# Nanobody replacements against an ArsR-type helix-turn-helix protein

A glutamate stands beside a proline in a surface loop of the target, an HTH arsR-type domain-containing protein from Actinomycetes. The site takes in this loop and the neighbouring helices, which offer both nonpolar and acidic side chains.

Target sequence: MAARITTERITDHPDADAITLQGVLDALVDPVRRSIVRQLAKAPEDIACGTFDITVSRSTGTHHFKVLRQAGIIRQYYIGTSKMNTLRTDDLDQAFPGLLTAIVDAAARES

Starting nanobody: EVQLVESGGGLVQPGGSLRLSCAASGFTFTTLSNIGWVRRAPGKGEELVARLKPSAGFTYYADSVKGRFTISADISKNTAYLQMNSLRVEDTAVYYCARGITGRGDPIRADIWGQGTLVTVSS

Backbone model:
């Protein structure tokens, strides 16, 4: 068999049509979560959880990723033991055209 | 009705050039988009030819096309391009535009694919 269906380990990503403006805005009030989003936007590849440039504990970081995941801003998946993160850019832009781009641009100016 | 529509394929002699276009509809390319071109030669698997992520200042090219092909996007026209120069017979393939491409081709992941445009390089 060339490919095998693997069990999804992460099952609480909202469908694209279930993403809400309130949920996205609530997820992005936190500056650490905006930093995670900005790092993903500027990276050429998806980023493993442990390699983000954020100054919080591992447990606090895990909380931030969960909030972003459940809001529909990121998709998480595994490659081996690495938990990878990607922006759901196209889903968010389809739901709210231009919103994510504007937030990323604004966050770049916050430093 | 989210779509990617490729155009610009055709028959060309070795050493010639073509520019492929990929027009998006039902959504807008942004600087955050991951845009790519994938080709499938007759009887072959998929090959990631090029990938662009404007917000990262990132481009990727397969070794087989480096120096000959250039990926670009014009966000204001909602269109991506593949400029193909110095074409060779082995570049003959159906070329697909894709949205949401990540990685470098193993595995190729994308969320929207175009229908493809045929490029034939022969005398």
């Amino acid at each position: 068999m060339a490919a095998r269906i693997t069990t999804e380990r992460i099952t609480d990503h909202p469908d694209a049509d279930a993403i809400t403006l309130q949920g996205v805005l609530d997820a992005l009030v936190d500056p650490v979560r905006r930093s995670i989003v900005r790092q993903l936007a500027k990276a050429p590849e998806d980023i493993a959880c442990g390699t983000f440039d954020i100054t919080v504990s591992r447990s606090t970081g895990t909380h931030h990723f969960k909030v972003l995941r459940q809001a529909g801003i990121i998709r998480q998946y595994y490659i081996g033991t690495s938990k990878m993160n990607t922006l759901r850019t196209d889903d968010l832009d389809q739901a709210f055209p231009g919103l994510l781009t504007a937030i990323v641009d604004a966050a770049a100016r916050e430093s | 009705e989210v779509q990617l529509v490729e155009s610009g394929g055709g028959l060309v002699q070795p050493g010639g050039s073509l520019r492929l276009s990929c027009a998006a509809s039902g959504f807008t390319f942004t600087t955050l988009s991951n845009i790519g071109w994938v080709r499938r030669a007759p009887g072959k698997g998929e090959e990631l030819v090029a990938r662009l992520k404007p917000s990262a200042g990132f481009t990727y090219y397969a070794d087989s096309v480096k120096g000959r092909f250039t990926i670009s996007a014009d966000i204001s026209k909602n269109t991506a391009y593949l400029q193909m120069n110095s074409l060779r017979v082995e570049d003959t393939a159906v070329y697909y535009c894709a949205r949401g491409i990540t990685g470098r081709g193993d595995p190729i992941r994308a969320d929207i694919w175009g229908q493809g445009t045929l490029v034939t390089v022969s005398s």

Every structure and effect described here is computed, and none has been measured. Numbering runs sequentially along each chain, without an antibody scheme, and residues belong to the binder unless assigned to the target. Each design is built on the reference, the best design so far, which is initially the starting nanobody.

## Design 1: Arg51→Tyr, Arg104→Tyr

Arg51 in CDR2 and Arg104 in CDR3 both form salt bridges with target Glu45, and Arg51 also hydrogen-bonds to the backbone of target Pro44. Predicted affinity falls sharply. No reliable pose emerges, possibly because neutral rings cannot replace the positive charge around the glutamate.

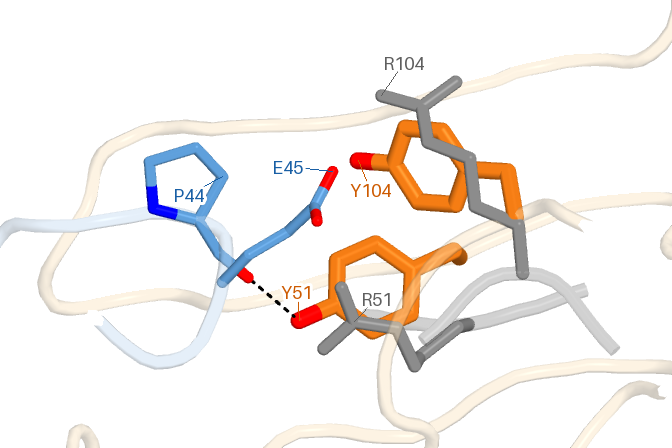
Arg51→Tyr and Arg104→Tyr, with old side chains in gray, new ones in orange and target Pro44 and Glu45 in blue. Throughout, dashed lines are the polar contacts of just the one model drawn; only those that persist from model to model count as bonds in the text.

## Design 2: Thr30→Gln, Arg104→Lys

Thr30 in CDR1 grazes target Asp93 and Thr101, while Arg104 pairs with target Glu45. These replacements are expected to hurt badly. The complex cannot be placed with confidence. Since lysine keeps the charge, the cause may be the loss of arginine's reach or the extra length of glutamine.

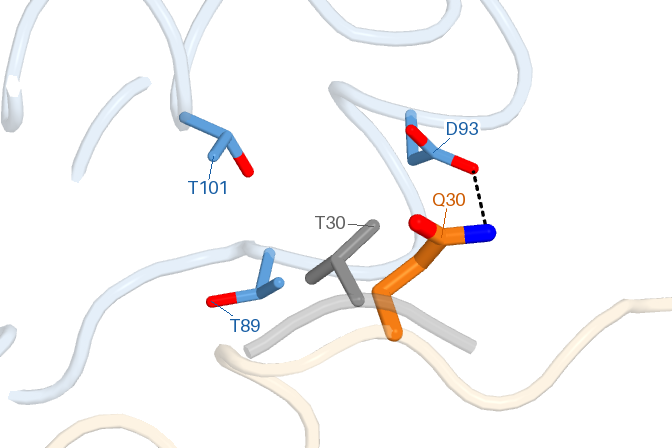
Thr30→Gln with target Thr89, Asp93 and Thr101.

## Design 3: Ile108→Leu, Asp111→Ser

In CDR3, Ile108 has no lasting contact, and Asp111 lies near the similarly negative target Asp90. Predicted affinity rises, and this design becomes the reference.

Ser111 hydrogen-bonds to target Asp90, while Leu108 stays off the interface. Thr102 lets go of target Asp46, and Arg109 of target Tyr77. Exchanging repulsion for a hydrogen bond may contribute, but the gain cannot be assigned to serine alone.

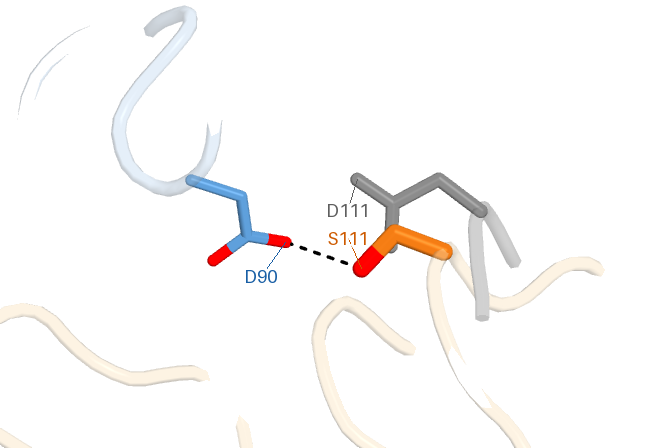
Asp111→Ser with target Asp90.

## Design 4: Thr30→His, Ser55→Ala, Ala56→Ser

Thr30 lightly touches target Asp93 and Thr101. In CDR2, Ser55 hydrogen-bonds to the backbone of target Ala41, and Ala56 rests against target Lys42. A large fall in predicted affinity follows, with no dependable pose. Alanine lacks the hydroxyl that Ser55 uses, which is one plausible cause.

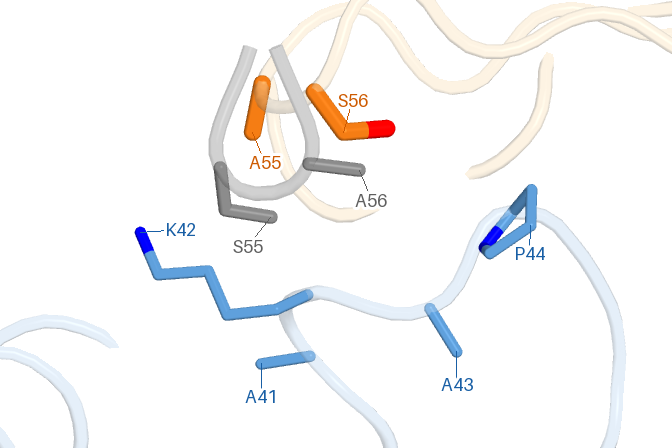
Ser55→Ala and Ala56→Ser with target Ala41, Lys42, Ala43 and Pro44.

## Design 5: Arg51→Met, Ser111→Arg

Arg51 engages target Pro44 and Glu45, and Ser111 bonds to target Asp90. The pair is expected to hurt. Met51 only brushes target Pro44, and Arg111 ends up near the positive target Arg75, although Ser55 gains a backbone hydrogen bond to target Lys42. Both the lost polar contacts and the new repulsion could be responsible.

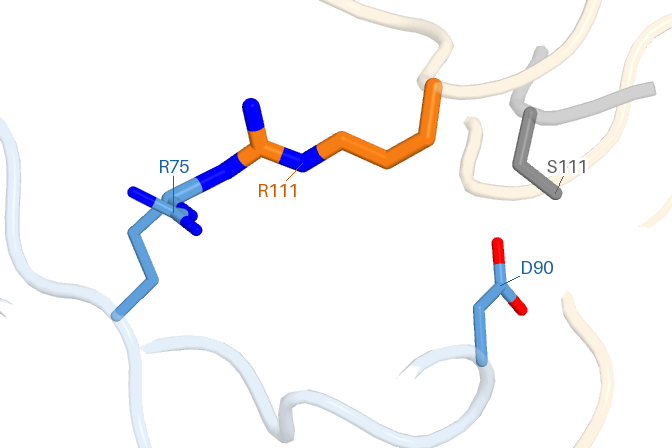
Ser111→Arg with target Arg75 and Asp90.

## Design 6: Thr31→Tyr, Leu32→Ile, Asn34→Thr

Leu32 in CDR1 nestles among target Ala41, Thr89, Leu100, Thr101 and Val104. Thr31 just reaches target Thr101, and Asn34 skims target Pro44. Predicted affinity falls.

Tyr31 lies against target Thr101 and hydrogen-bonds to target Asp105, and Thr102 gains packing. However, Ile32 keeps only target Thr89 and Leu100, Thr34 has no stable contact, and Arg51 loses its salt bridge. Isoleucine branches closer to the backbone than leucine and may fill this patch less well.

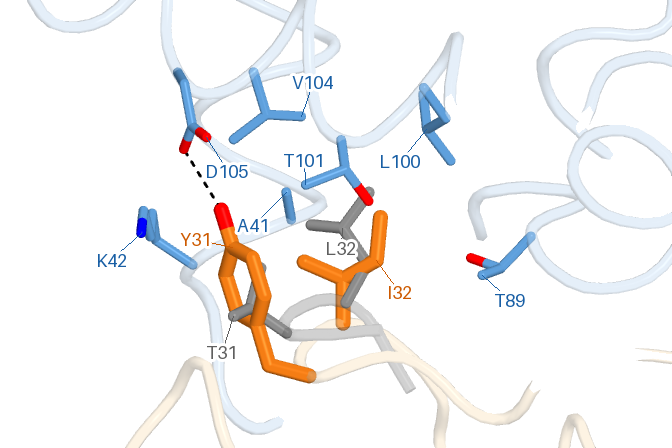
Leu32→Ile and Thr31→Tyr with target residues including Ala41, Thr89, Leu100, Thr101 and Asp105.

## Design 7: Gly57→Asp, Ser111→Asp

Gly57 in CDR2 has no regular partner, while Ser111 hydrogen-bonds to target Asp90. Predicted affinity is essentially unchanged, and the reference stays. Asp57 makes no lasting contact, and Asp111 again sits by target Asp90. That repulsion may therefore cost little, unless Asp57 somehow offsets it.

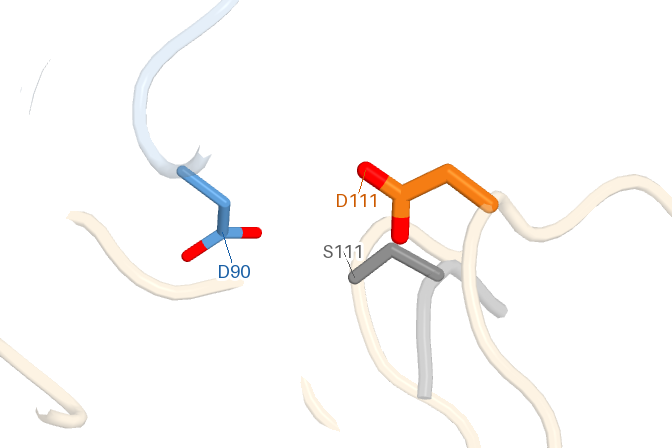
Ser111→Asp with target Asp90.

## Design 8: Leu32→Phe, Arg109→Leu

Leu32 occupies the patch around target Leu100 and Val104, whereas Arg109 in CDR3 currently has no steady partner. Predicted affinity falls steeply, and the pose is uncertain. A rigid phenyl ring may be too large for the space leucine fills, though the loss of arginine could also matter.

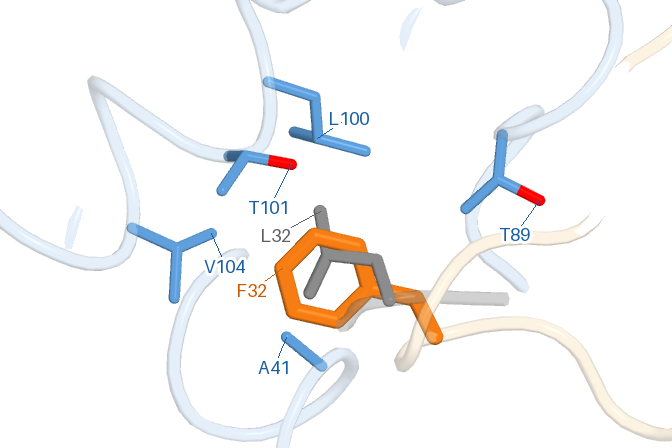
Leu32→Phe with target Ala41, Thr89, Leu100, Thr101 and Val104.

## Design 9: Pro107→Asp, Ala110→Pro

Neither Pro107 nor Ala110 in CDR3 touches the target consistently. Together the replacements are expected to help greatly, and both enter the reference.

Asp107 leans on target Ile79, while Pro110 remains out of contact. The Gly103 backbone gains hydrogen bonding to target Asp46, including its main chain, and Thr102 meets target Thr86. Ser111 loses its bond to target Asp90. Because proline restricts backbone rotation, moving it plausibly reshapes CDR3 to suit the target loop.

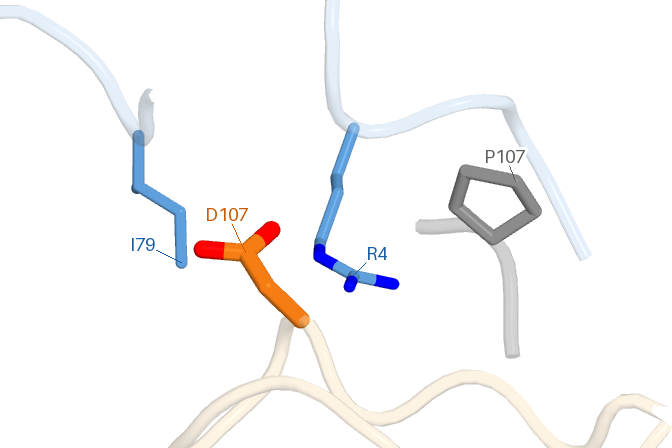
Pro107→Asp with target Arg4 and Ile79, the old binder laid onto the new pose.

## Design 10: Asn34→Thr, Ile101→Pro, Gly105→Lys

Asn34 grazes target Pro44. In CDR3, Ile101 has no stable contact, and the Gly105 backbone hydrogen-bonds to target Glu45. Predicted affinity falls a long way.

None of the new residues holds a contact. Arg104 picks up target Ile79, but the Arg51 salt bridge, the Thr102 packing and the main-chain pairing of Gly103 with target Asp46 disappear. This combination seems to disturb how CDR3 sits.

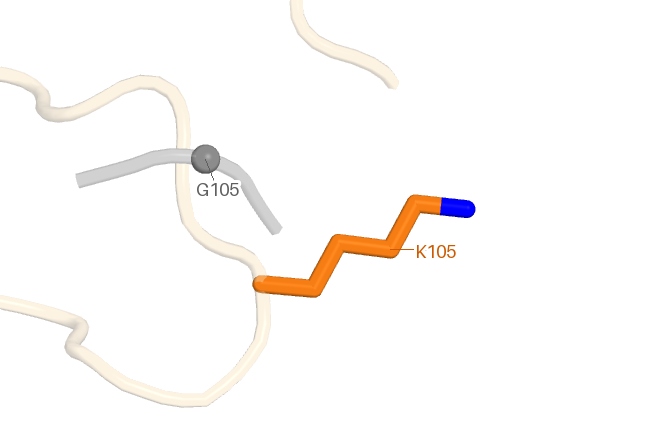
Gly105→Lys, the old binder laid onto the new pose, with no target residue near enough to draw.

## Design 11: Arg51→Lys, Ile101→Pro, Gly105→Lys

Arg51 bonds to target Pro44 and Glu45, Ile101 lacks a partner, and Gly105 meets target Glu45 through its backbone. Predicted affinity rises, making this the reference.

Lys105 lies along target Pro44 and Glu45 and keeps the backbone bond. Lys51 has no steady contact, and Pro101 brushes target Thr86. Thr102 moves from target Thr86 to Glu45, Arg104 stops packing on that glutamate, and Gly103 loses a bond to target Tyr77. Design 10 shares both CDR3 replacements, so their value appears to depend on keeping Asn34, introducing Lys51, or both.

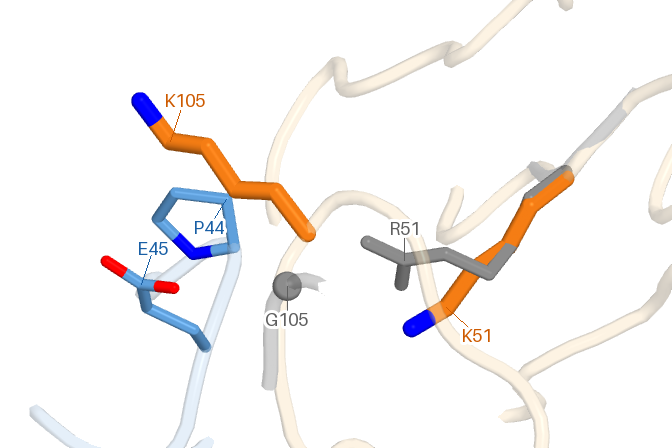
Gly105→Lys and Arg51→Lys with target Pro44 and Glu45, the old binder laid onto the new pose.

## Design 12: Thr28→Ser, Ser55→Lys, Arg109→Ala

Thr28 in CDR1 is off the interface, Ser55 hydrogen-bonds to target Ala41 and Lys42, and Arg109 now lies against target Arg4 despite their like charges. The set is expected to hurt considerably.

Lys55 touches target Ala41 and forms a salt bridge with target Asp105, while Ser28 and Ala109 find no partner. Target Ala43 packs with Lys53 instead of Ala56. The new bridge may be poor compensation for serine's close hydrogen bonds.

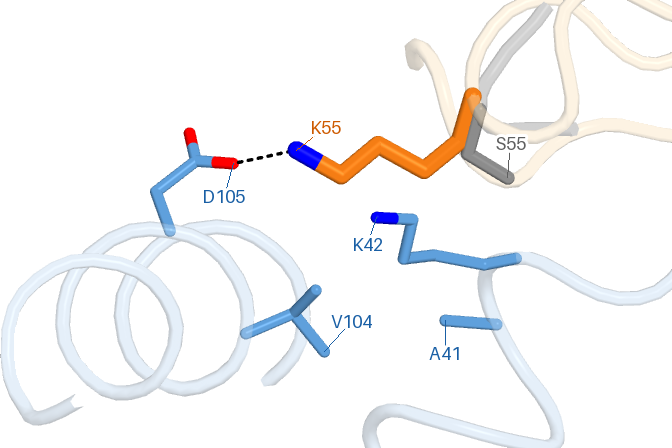
Ser55→Lys with target Ala41, Lys42, Val104 and Asp105.

## Design 13: Ala56→Arg, Gly100→Tyr, Asp107→Ser

Ala56 sits against target Lys42 and Ala43. In CDR3, Gly100 just reaches target Asp90, and Asp107 no longer has a lasting contact. Predicted affinity falls heavily, leaving no trustworthy pose. Bulky side chains at two small positions could crowd the interface.

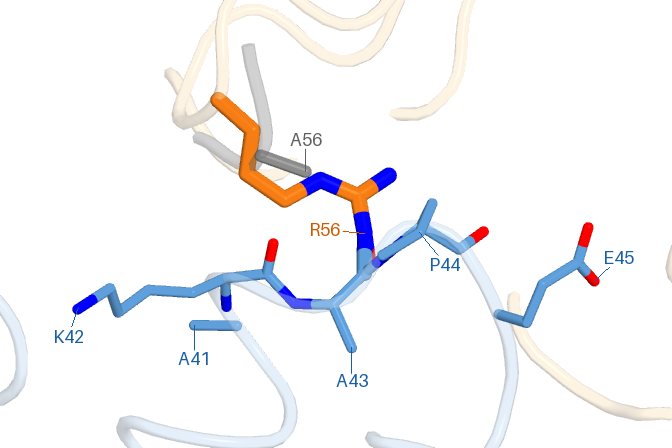
Ala56→Arg with target Ala41 through Glu45.

## Design 14: Leu32→Ile, Ser55→Leu, Thr102→Arg

Leu32 fills the patch by target Leu100, Ser55 bonds to target Ala41 and Lys42, and Thr102 in CDR3 rests on target Glu45. The result is a steep fall in predicted affinity. With the pose unresolved, altered branching, a missing hydroxyl and arginine's bulk all remain possible causes.

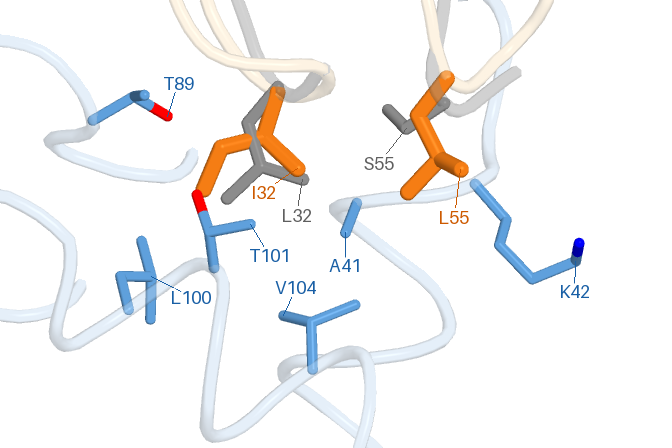
Leu32→Ile and Ser55→Leu with target Ala41, Lys42, Thr89, Leu100, Thr101 and Val104.

## Design 15: Phe58→Tyr, Thr102→Arg, Ser111→His

Phe58 in CDR2 covers target Pro44, Thr102 contacts target Glu45, and Ser111 grazes target Asp90. These changes are expected to hurt severely.

The pose shifts. Tyr58 and His111 keep their predecessors' contacts, but Arg102 only skims target Arg75. Gly103 loses its main-chain pairing with target Asp46, and Lys105 loses its packing on target Pro44 and its bond to target Glu45. The long arginine may be displacing CDR3, though it is not tested alone.

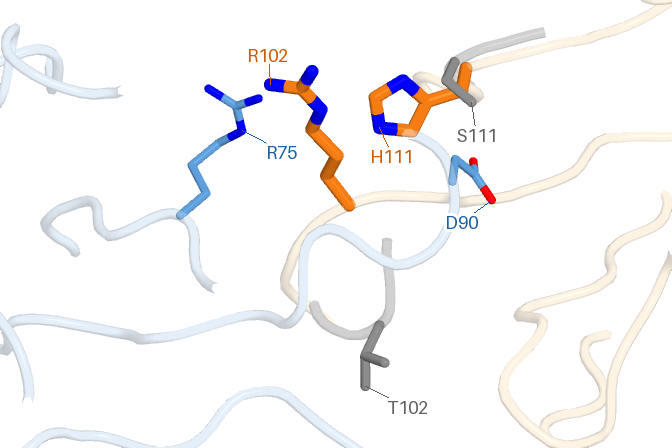
Thr102→Arg and Ser111→His with target Arg75 and Asp90, the old binder laid onto the new pose.

## Design 16: Thr30→Ser, Arg109→Glu

Thr30 lightly touches target Asp93 and Thr101, and Arg109 lies against target Arg4. Predicted affinity falls.

Ser30 hydrogen-bonds to target Asp93 and Thr101, and Arg99 gains a salt bridge to that aspartate. Glu109 fails to pair with target Arg4. Meanwhile Leu32 loses target Ala41 and Thr101, and Ala56 loses target Ala43, so weaker packing may outweigh the polar gains.

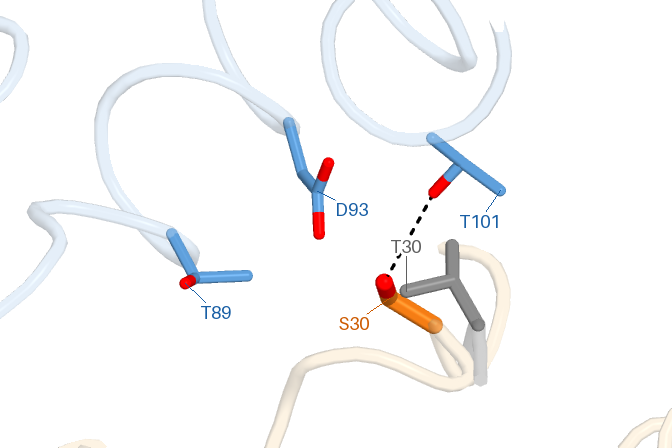
Thr30→Ser with target Thr89, Asp93 and Thr101.

## Design 17: Phe27→Leu, Arg109→Asn

Phe27 in CDR1 has no consistent contact, and Arg109 rests on target Arg4. Predicted affinity holds about level, so the reference is kept. Leu27 settles against target Asp90, Asp93 and Gln94, while Asn109 has no partner. Ala56 loses its packing on target Lys42, as does Arg99 on target Asp90, and gains and losses may cancel.

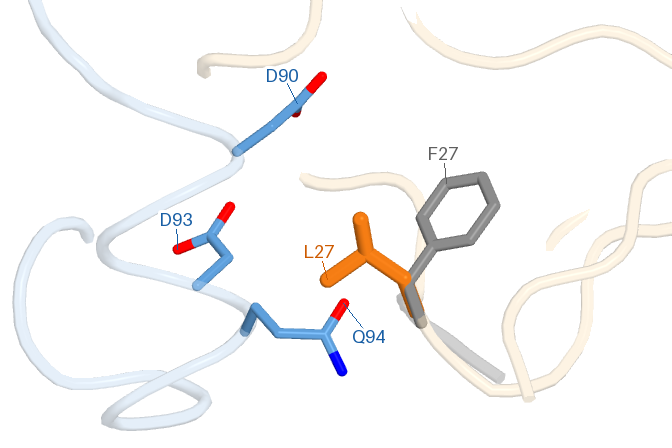
Phe27→Leu with target Asp90, Asp93 and Gln94.

## Design 18: Lys53→Phe, Phe58→Met

Lys53 in CDR2 hydrogen-bonds to the backbone of target Leu40 and Ala43, and Phe58 lies on target Pro44. Predicted affinity falls sharply, and no convincing pose is found. Phenylalanine cannot donate hydrogen bonds to carbonyls at a helix end, and methionine lacks a flat face for proline, so either could be responsible.

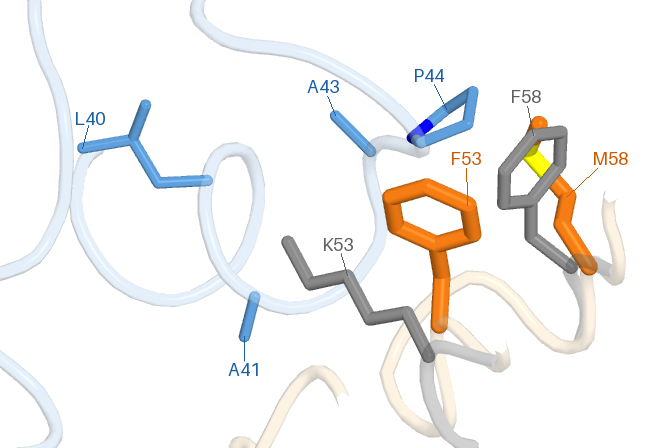
Lys53→Phe and Phe58→Met with target Leu40, Ala41, Ala43 and Pro44, the variant laid onto the reference pose.

## The final design and what the predictions favor

Design 11 is the best overall, with a confidently modelled interface and predicted affinity far above the start. It carries Arg51→Lys, Ile101→Pro, Gly105→Lys, Pro107→Asp, Ile108→Leu, Ala110→Pro and Asp111→Ser.

Final nanobody: EVQLVESGGGLVQPGGSLRLSCAASGFTFTTLSNIGWVRRAPGKGEELVAKLKPSAGFTYYADSVKGRFTISADISKNTAYLQMNSLRVEDTAVYYCARGPTGRKDDLRPSIWGQGTLVTVSS

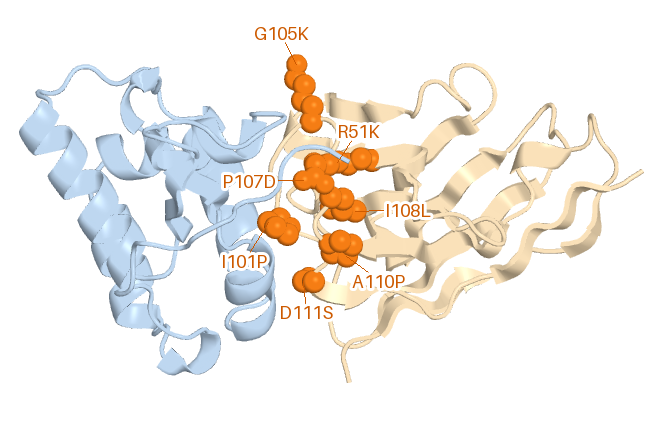
The final complex, with the target pale blue, the binder pale orange and side chains that differ from the start as orange spheres.

Because replacements always come in groups, preferences at single positions are inferences. The predictions favor leucine at binder position 32, in the patch around target Leu100 and Val104. Along target Leu40 to Pro44, they favor a long hydrogen-bond donor at 53, a small hydroxyl at 55, a small side chain at 56 and an aromatic ring at 58.

In CDR3, the favored arrangement keeps Arg99 paired with target Asp90, compact Thr102 on target Glu45, the Gly103 backbone bonded to target Asp46, and Lys105 stretched along target Pro44 and Glu45. Loop shape appears important, since the largest gain comes from positions that previously had no steady contact. The Arg51 salt bridge is dispensable in the final context, whereas every design that replaces Asn34 or Arg104 fares worse.

The predictions argue against isoleucine or phenylalanine at binder position 32, bulky side chains at 55, 56 and 102, and new polar contacts that come at the expense of existing packing or backbone hydrogen bonds.